Interviewer: A phenylalanine on one of the target's helices sits in the middle of this site, with arginines on either side. The target is a DUF1476 domain-containing protein from Hyphomicrobiales, possibly just one domain of it: MTTRETPDMLEQRERAAESGFVHERDVAFQAHARRDRMFGRWVGHLIGLSGAAADDYGRTLMLSNVEGGSDETLLAAVRTDLAKHGVFGVRATEERLQRKLERLGALADAHLRG

The starting design is a 68-residue minibinder: SSEYRERARRLFAEIRARGASQESMKEFIRLAMRARGLPVNEAIVRRMLFELDPSYDSADLIPGFNLQ

Co-folded model of the target and the binder:
Amino acid sequence: MTTRETPDMLEQRERAAESGFVHERDVAFQAHARRDRMFGRWVGHLIGLSGAAADDYGRTLMLSNVEGGSDETLLAAVRTDLAKHGVFGVRATEERLQRKLERLGALADAHLRG
Amino acid sequence: SSEYRERARRLFAEIRARGASQESMKEFIRLAMRARGLPVNEAIVRRMLFELDPSYDSADLIPGFNLQ
């Protein structure tokens, strides 16, 4: 019987589109947080931490950036900590850090989607 | 928005200074979601807590909060 879009059906389609947009942003929020925690754990190992200490470094890095910090802010904090612990050169180049962050981002996104 | 981001940063500083409860950590995550323009979703808040620490259930300080 219903053959055409009514005002109610148009409103429902608009809500569905908004819900899909919010869902993708929710996944991105979680993916970025997971990425940052994994990245921090990896950095923790570079500066000589292990086990719970490396996990704590990762959690702290995640929390420091979750409210809307940029990747550049995250990387600047990590570069500071690497320098303080004597980690220099090929192990700590900006390119290597960015590449690792990108790979962990892809991994985190895949884990959350699948 | 910058208002929620500022509130989140203040709460984070309080958590670092005096420790976290599960509720204060949830409120921080809610503010972070609002700062990023997301509606608050309690299922996501819960998942973020588990991402931090699956055993998290107290107001213990999180070591290493002071990265600067």

How do they meet?

Designer: That phenylalanine is the target's F29, and the binder's A32, M33, R36, L38, I44 and M48 gather around it. The binder's F12, M25, F28 and L52 cover the target's L63 nearby. All structures and binding effects here come from computation, not measurement.

Interviewer: Each variant adds one mutation to the incumbent, the best design so far. Would L67K be expected to raise or lower binding?

Designer: Neither, most likely. L67, in the binder's tail, lies against the target's Y57 and T60. Lysine gives up those contacts and the binder settles differently, which suggests they contribute little. Leucine stays.

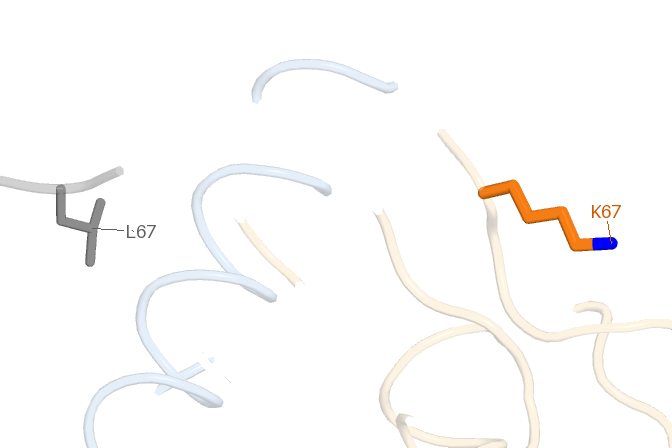
L67K, with the old binder laid onto the new pose and no target residue close enough to draw; close-ups show old side chains in gray, new ones in orange and target residues in blue. Here and below, any dashes link polar atoms that lie close in one sampled model; some don't hold up in repeat predictions, and the text doesn't count them.

Interviewer: Up, down or flat after R36E?

Designer: Down, in the prediction. R36, on the binder's second helix, rests against the target's F29 and hydrogen-bonds through its backbone to the target's R25. With glutamate, the complex can't be placed reliably. Arginine probably suits the aromatic ring better than a shorter, negative side chain does.

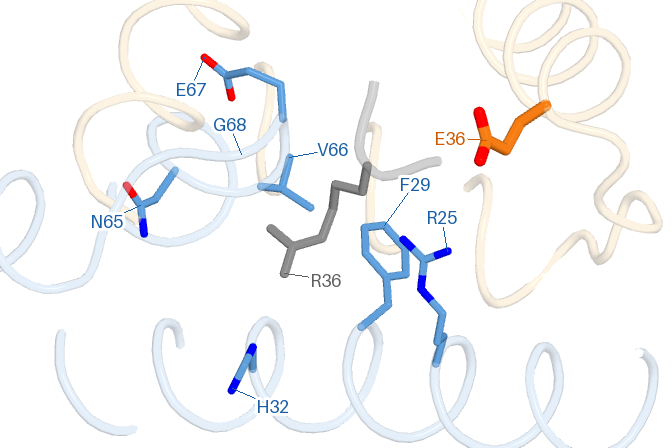
R36E laid onto the earlier design's pose, with the target's R25, F29, H32 and N65 to G68.

Interviewer: Assume M48R is introduced. Is binding predicted to drop?

Designer: Yes, it is. M48, on the binder's third helix, nestles among the target's F29, Q30, A33 and M62. Arginine leaves the binding mode uncertain, plausibly because this largely nonpolar spot is a costly place to bury a charge.

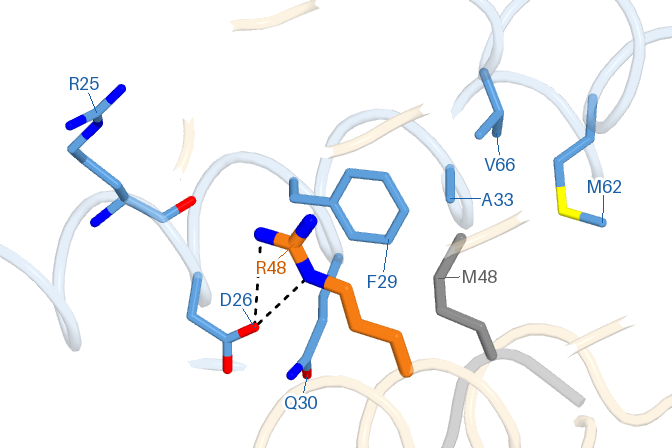
M48R with the target's R25, D26, F29, Q30, A33, M62 and V66.

Interviewer: Does Q68Y improve the fit?

Designer: No, predicted binding is about the same. The binder's last residue has no lasting contact as glutamine. As tyrosine, its backbone hydrogen-bonds to the target's R96, but the binder moves and its L67 leaves the target's Y57. The starting design remains the incumbent.

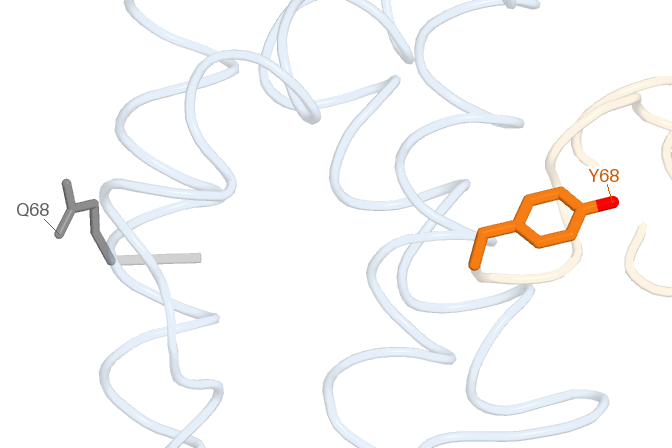
Q68Y, with the old binder laid onto the new pose and no target residue within drawing range.

Interviewer: Would you expect M48E to raise or lower binding?

Designer: Lower it sharply, most likely. Glutamate replaces the methionine that fits against the target's F29, A33 and M62, and no dependable complex emerges. Both charges fare poorly here, so I infer that the position needs a hydrophobic side chain.

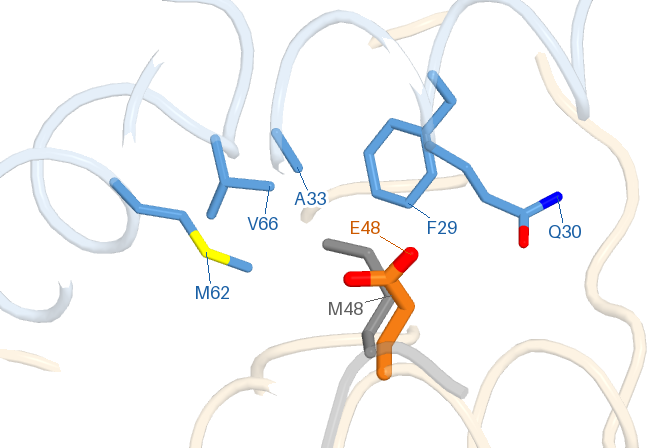
M48E laid onto the earlier design's pose, with the target's F29, Q30, A33, M62 and V66.

Interviewer: Which way does binding go after E51M?

Designer: Up, as modelled. E51, on the third helix, forms salt bridges with the target's R34 and R37. Methionine still lies along both, also reaches the target's A33 and M62, and hydrogen-bonds to R37 through its backbone, as the binder repositions. Nonpolar contact may be worth more here than charge pairs that compete with water. This variant becomes the incumbent.

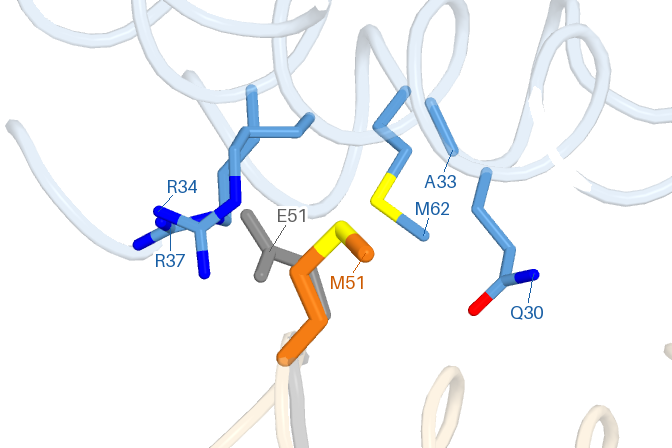
E51M with the target's Q30, A33, R34, R37 and M62.

Interviewer: Suppose we add F12L. Does predicted binding drop?

Designer: No, it rises. F12, on the first helix, touches the target's L63 and S64, whereas leucine keeps only L63. Meanwhile the binder's R5 reaches the target's G68, F28 reaches E67 and M48 reaches M62, though M51 loses A33 and L52 loses R59. The smaller side chain may let its neighbours seat better. The incumbent now carries E51M and F12L.

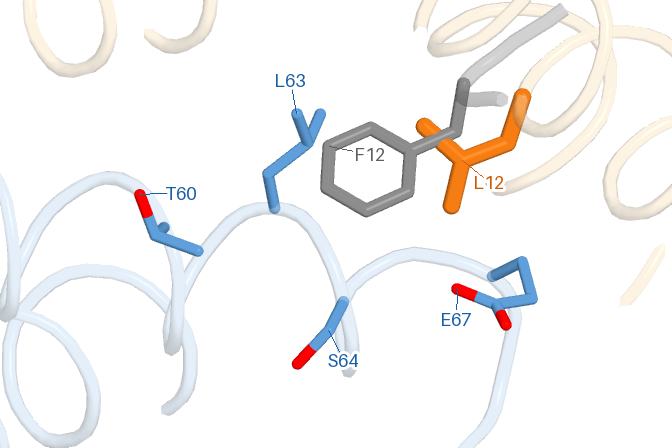
F12L with the target's T60, L63, S64 and E67.

Interviewer: Does P54L make the surfaces more complementary?

Designer: No, computed binding worsens. P54, on the fourth helix, only grazes the target's R59, and leucine grazes R37 and R59. Elsewhere, the new contacts with the target's G68 and E67 disappear while others form. That exchange doesn't clearly explain the loss, though proline's rigidity may help shape this corner.

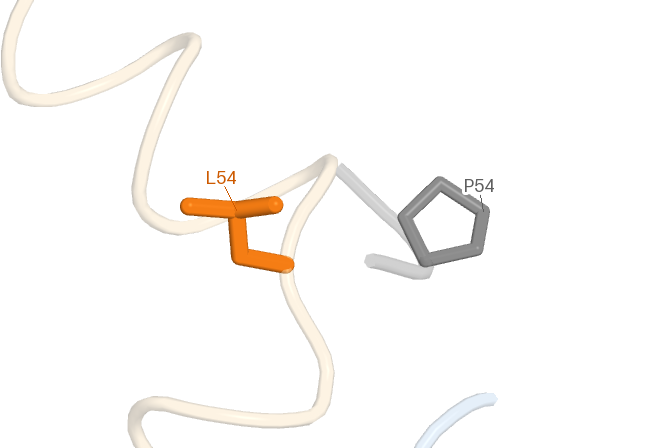
P54L, with the old binder laid onto the new pose and no target residue near enough to show.

Interviewer: Should A35N raise or lower binding?

Designer: Lower it, and the predicted fall is large. A35, on the second helix, just brushes the target's E67. With asparagine there is no trustworthy arrangement to inspect. Perhaps space is tight, or the helix suffers, since asparagine favors helices less than alanine does.

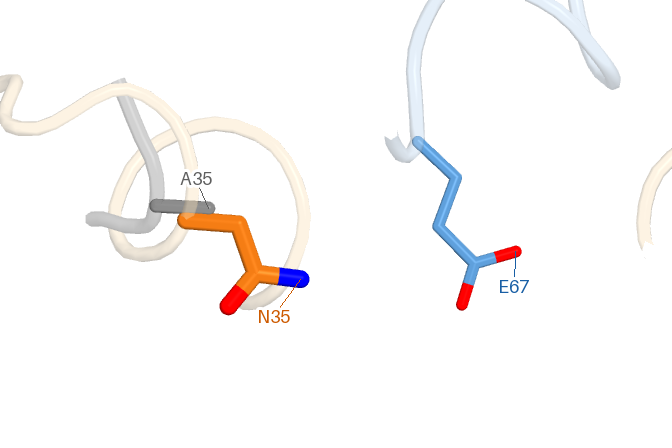
A35N with the target's E67.

Interviewer: Up, down or flat for M51E, restoring the glutamate?

Designer: Down, by the prediction. Glutamate recovers the salt bridges to the target's R34 and R37 and even touches M62, but the backbone hydrogen bond to R37 goes. Methionine is thus preferred with either F12 or L12 in the binder, and it stays.

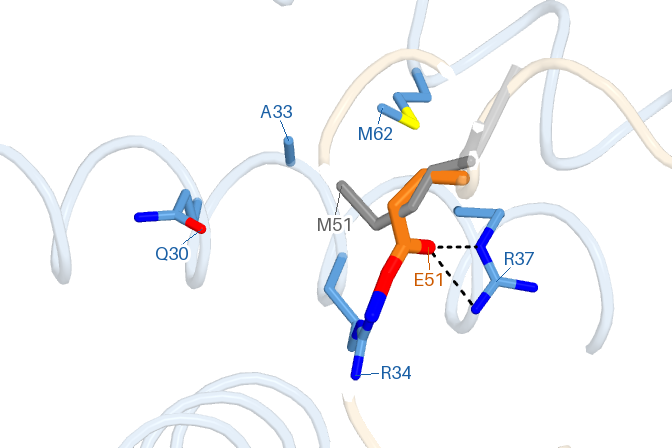
M51E with the target's Q30, A33, R34, R37 and M62.

Interviewer: Assume F28M. Is binding predicted to fall?

Designer: Yes, steeply. F28, on the second helix, meets the target's L63, V66 and E67, and so does methionine. But the binder shifts: its A32 trades the target's E67 for F29, its L12 leaves L63, and its R5 leaves G68. The rigid ring probably braces this region in a way a flexible chain cannot.

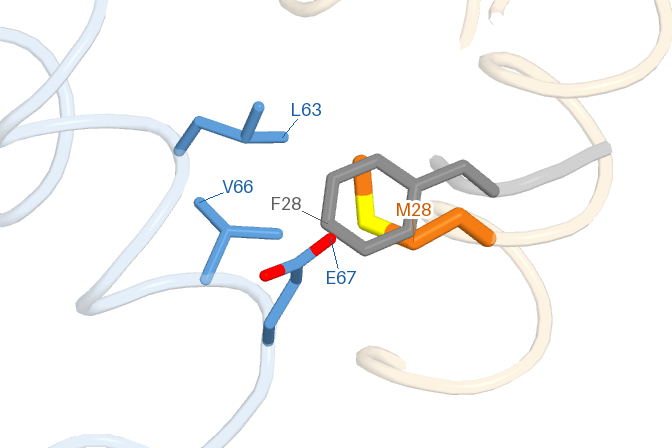
F28M with the target's L63, V66 and E67.

Interviewer: Does N41Y improve complementarity?

Designer: No, modelled binding is much worse. N41, in the loop before the third helix, has only a glancing contact with the target's D26. Tyrosine leaves the docking unresolved, so the cause is unclear. Asparagine often caps the start of a helix, and a bulky ring might disrupt that.

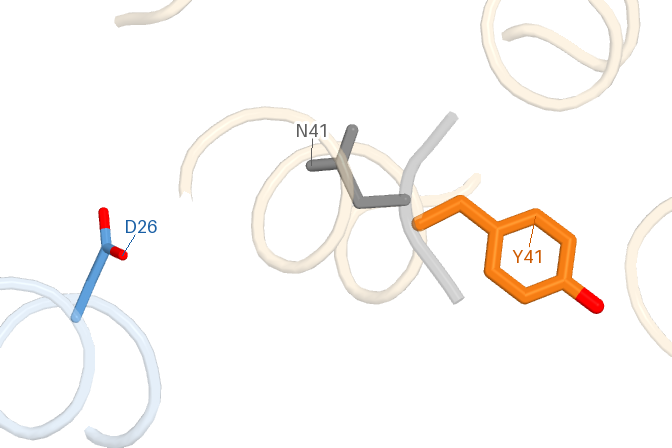
N41Y with the target's D26.

Interviewer: Would L61R be expected to strengthen or weaken binding?

Designer: Neither; it likely changes little. Neither leucine nor arginine at this binder loop position engages the target consistently, so the charge has no evident partner. The incumbent stands.

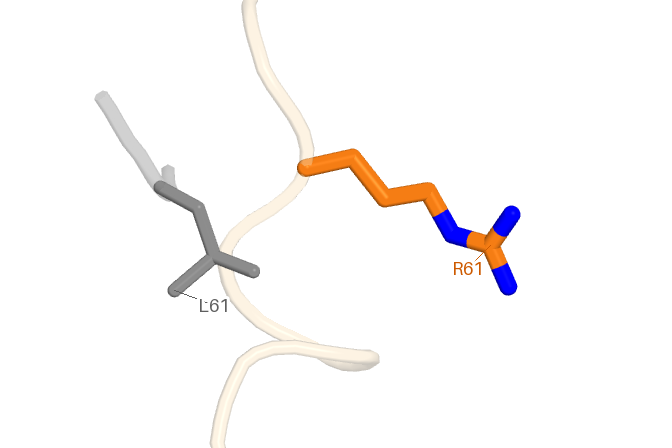
L61R, with the old binder laid onto the new pose and no target residue close enough to appear.

Interviewer: And M51P: up, down or flat?

Designer: Predicted down. Methionine's contacts with the target's R34 and M62 vanish, and proline only skims R37 and D55. The binder moves, picking up the target's S64 while its I44 slips off F29. Proline lacks methionine's reach and probably distorts the helix too.

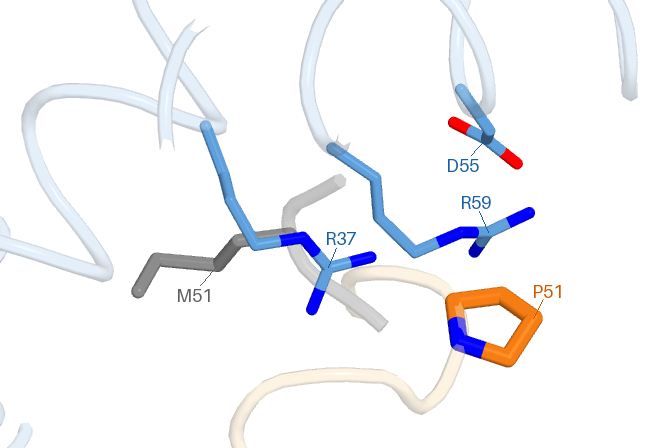
M51P, with the old binder laid onto the new pose, beside the target's R37, D55 and R59.

Interviewer: If I44R is introduced, is binding predicted to drop?

Designer: Yes, by a wide margin. I44, on the third helix, fits against the target's D26, F29 and Q30. Arginine could in principle pair with D26, yet no convincing complex forms. It may simply be too long for the space.

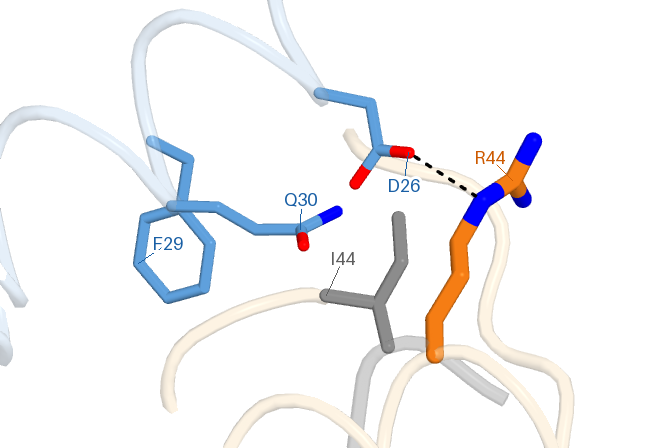
I44R with the target's D26, F29 and Q30.

Interviewer: Does I44T improve the match?

Designer: Yes, predicted binding improves. Threonine keeps isoleucine's contacts with the target's D26, F29 and Q30 and adds hydrogen bonds to D26 and Q30. Its compact, branched shape seems to fit, while its hydroxyl satisfies the polar neighbours. I44T joins E51M and F12L in the incumbent.

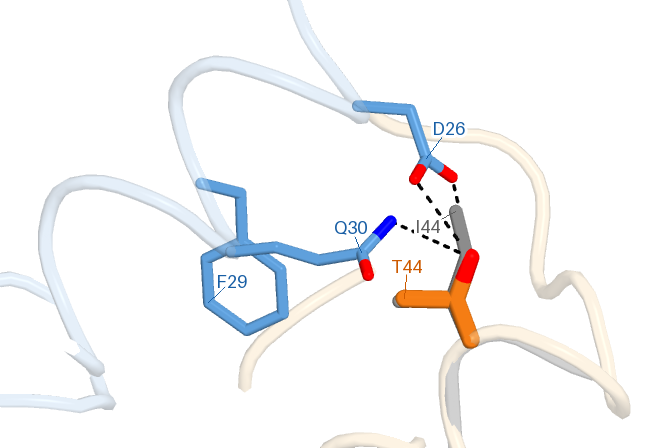
I44T with the target's D26, F29 and Q30.

Interviewer: Would L67T raise or lower expected binding?

Designer: Neither, most likely. In this incumbent the binder's L67 has no persistent hold on the target, and threonine gains none. As with lysine, the tail seems indifferent, and leucine stays.

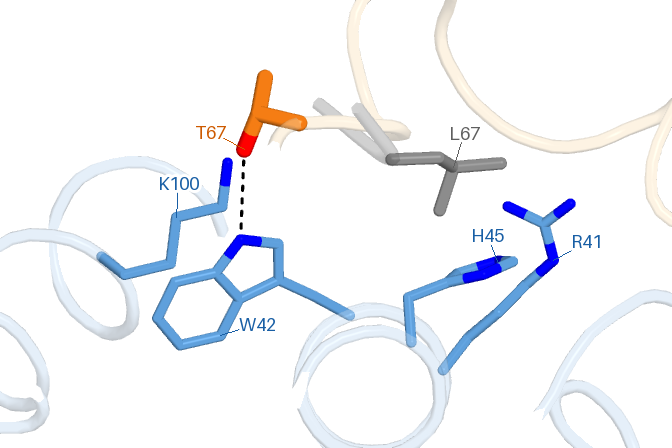
L67T with the target's R41, W42, H45 and K100.

Interviewer: Up, down or flat after D60Q?

Designer: Essentially flat, as computed. D60, on the binder's fourth helix, makes no regular contact with the target, and neither does glutamine. Removing that charge appears to matter little, so the mutation isn't kept.

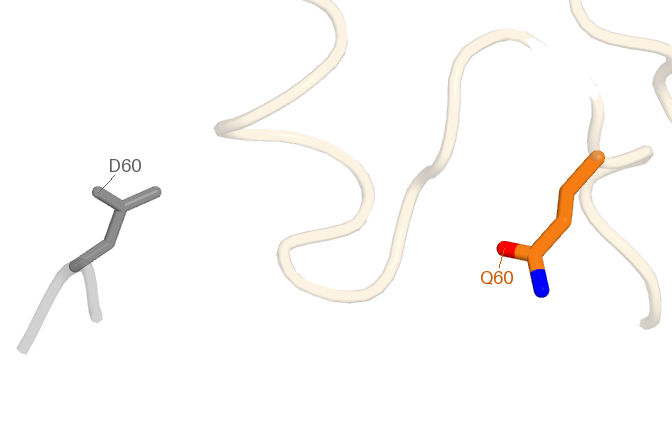
D60Q, with the old binder laid onto the new pose and no target residue in drawing range.

Interviewer: Which design comes out best overall?

Designer: The one with F12L, I44T and E51M. It is predicted to bind far better than the start, and its interface is modelled with confidence: SSEYRERARRLLAEIRARGASQESMKEFIRLAMRARGLPVNEATVRRMLFMLDPSYDSADLIPGFNLQ

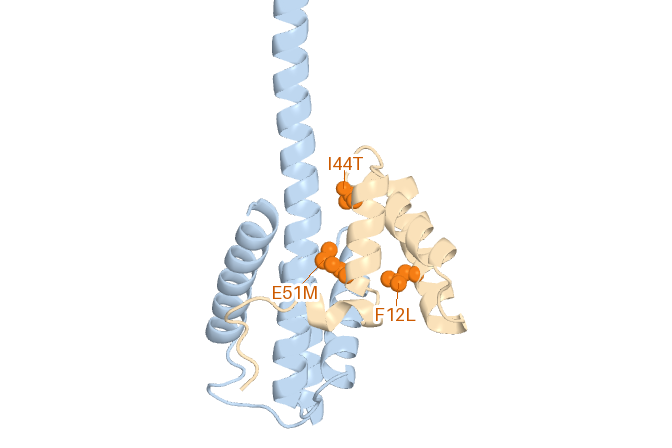
The whole final complex, with the target pale blue, the binder pale orange and side chains that differ from the start as orange spheres.

Interviewer: What does this target want from a binder?

Designer: The predictions favor nonpolar cover over the target's F29, M62, L63 and V66. On the binder, that means methionine at 48, an aromatic ring at 28 and leucine over phenylalanine at 12, with arginine at 36 beside the target's F29. They favor compact, hydrogen-bonding threonine at 44, facing the target's D26 and Q30. At 51 they prefer methionine to glutamate, despite the target's arginines there.

They argue against either charge at binder position 48, glutamate at 36, a long charged chain at 44 and proline at 51. The binder's A35, N41 and P54 are best left alone, however slight their contacts look, while the substitutions at 60, 61, 67 and 68 offer no predicted gain.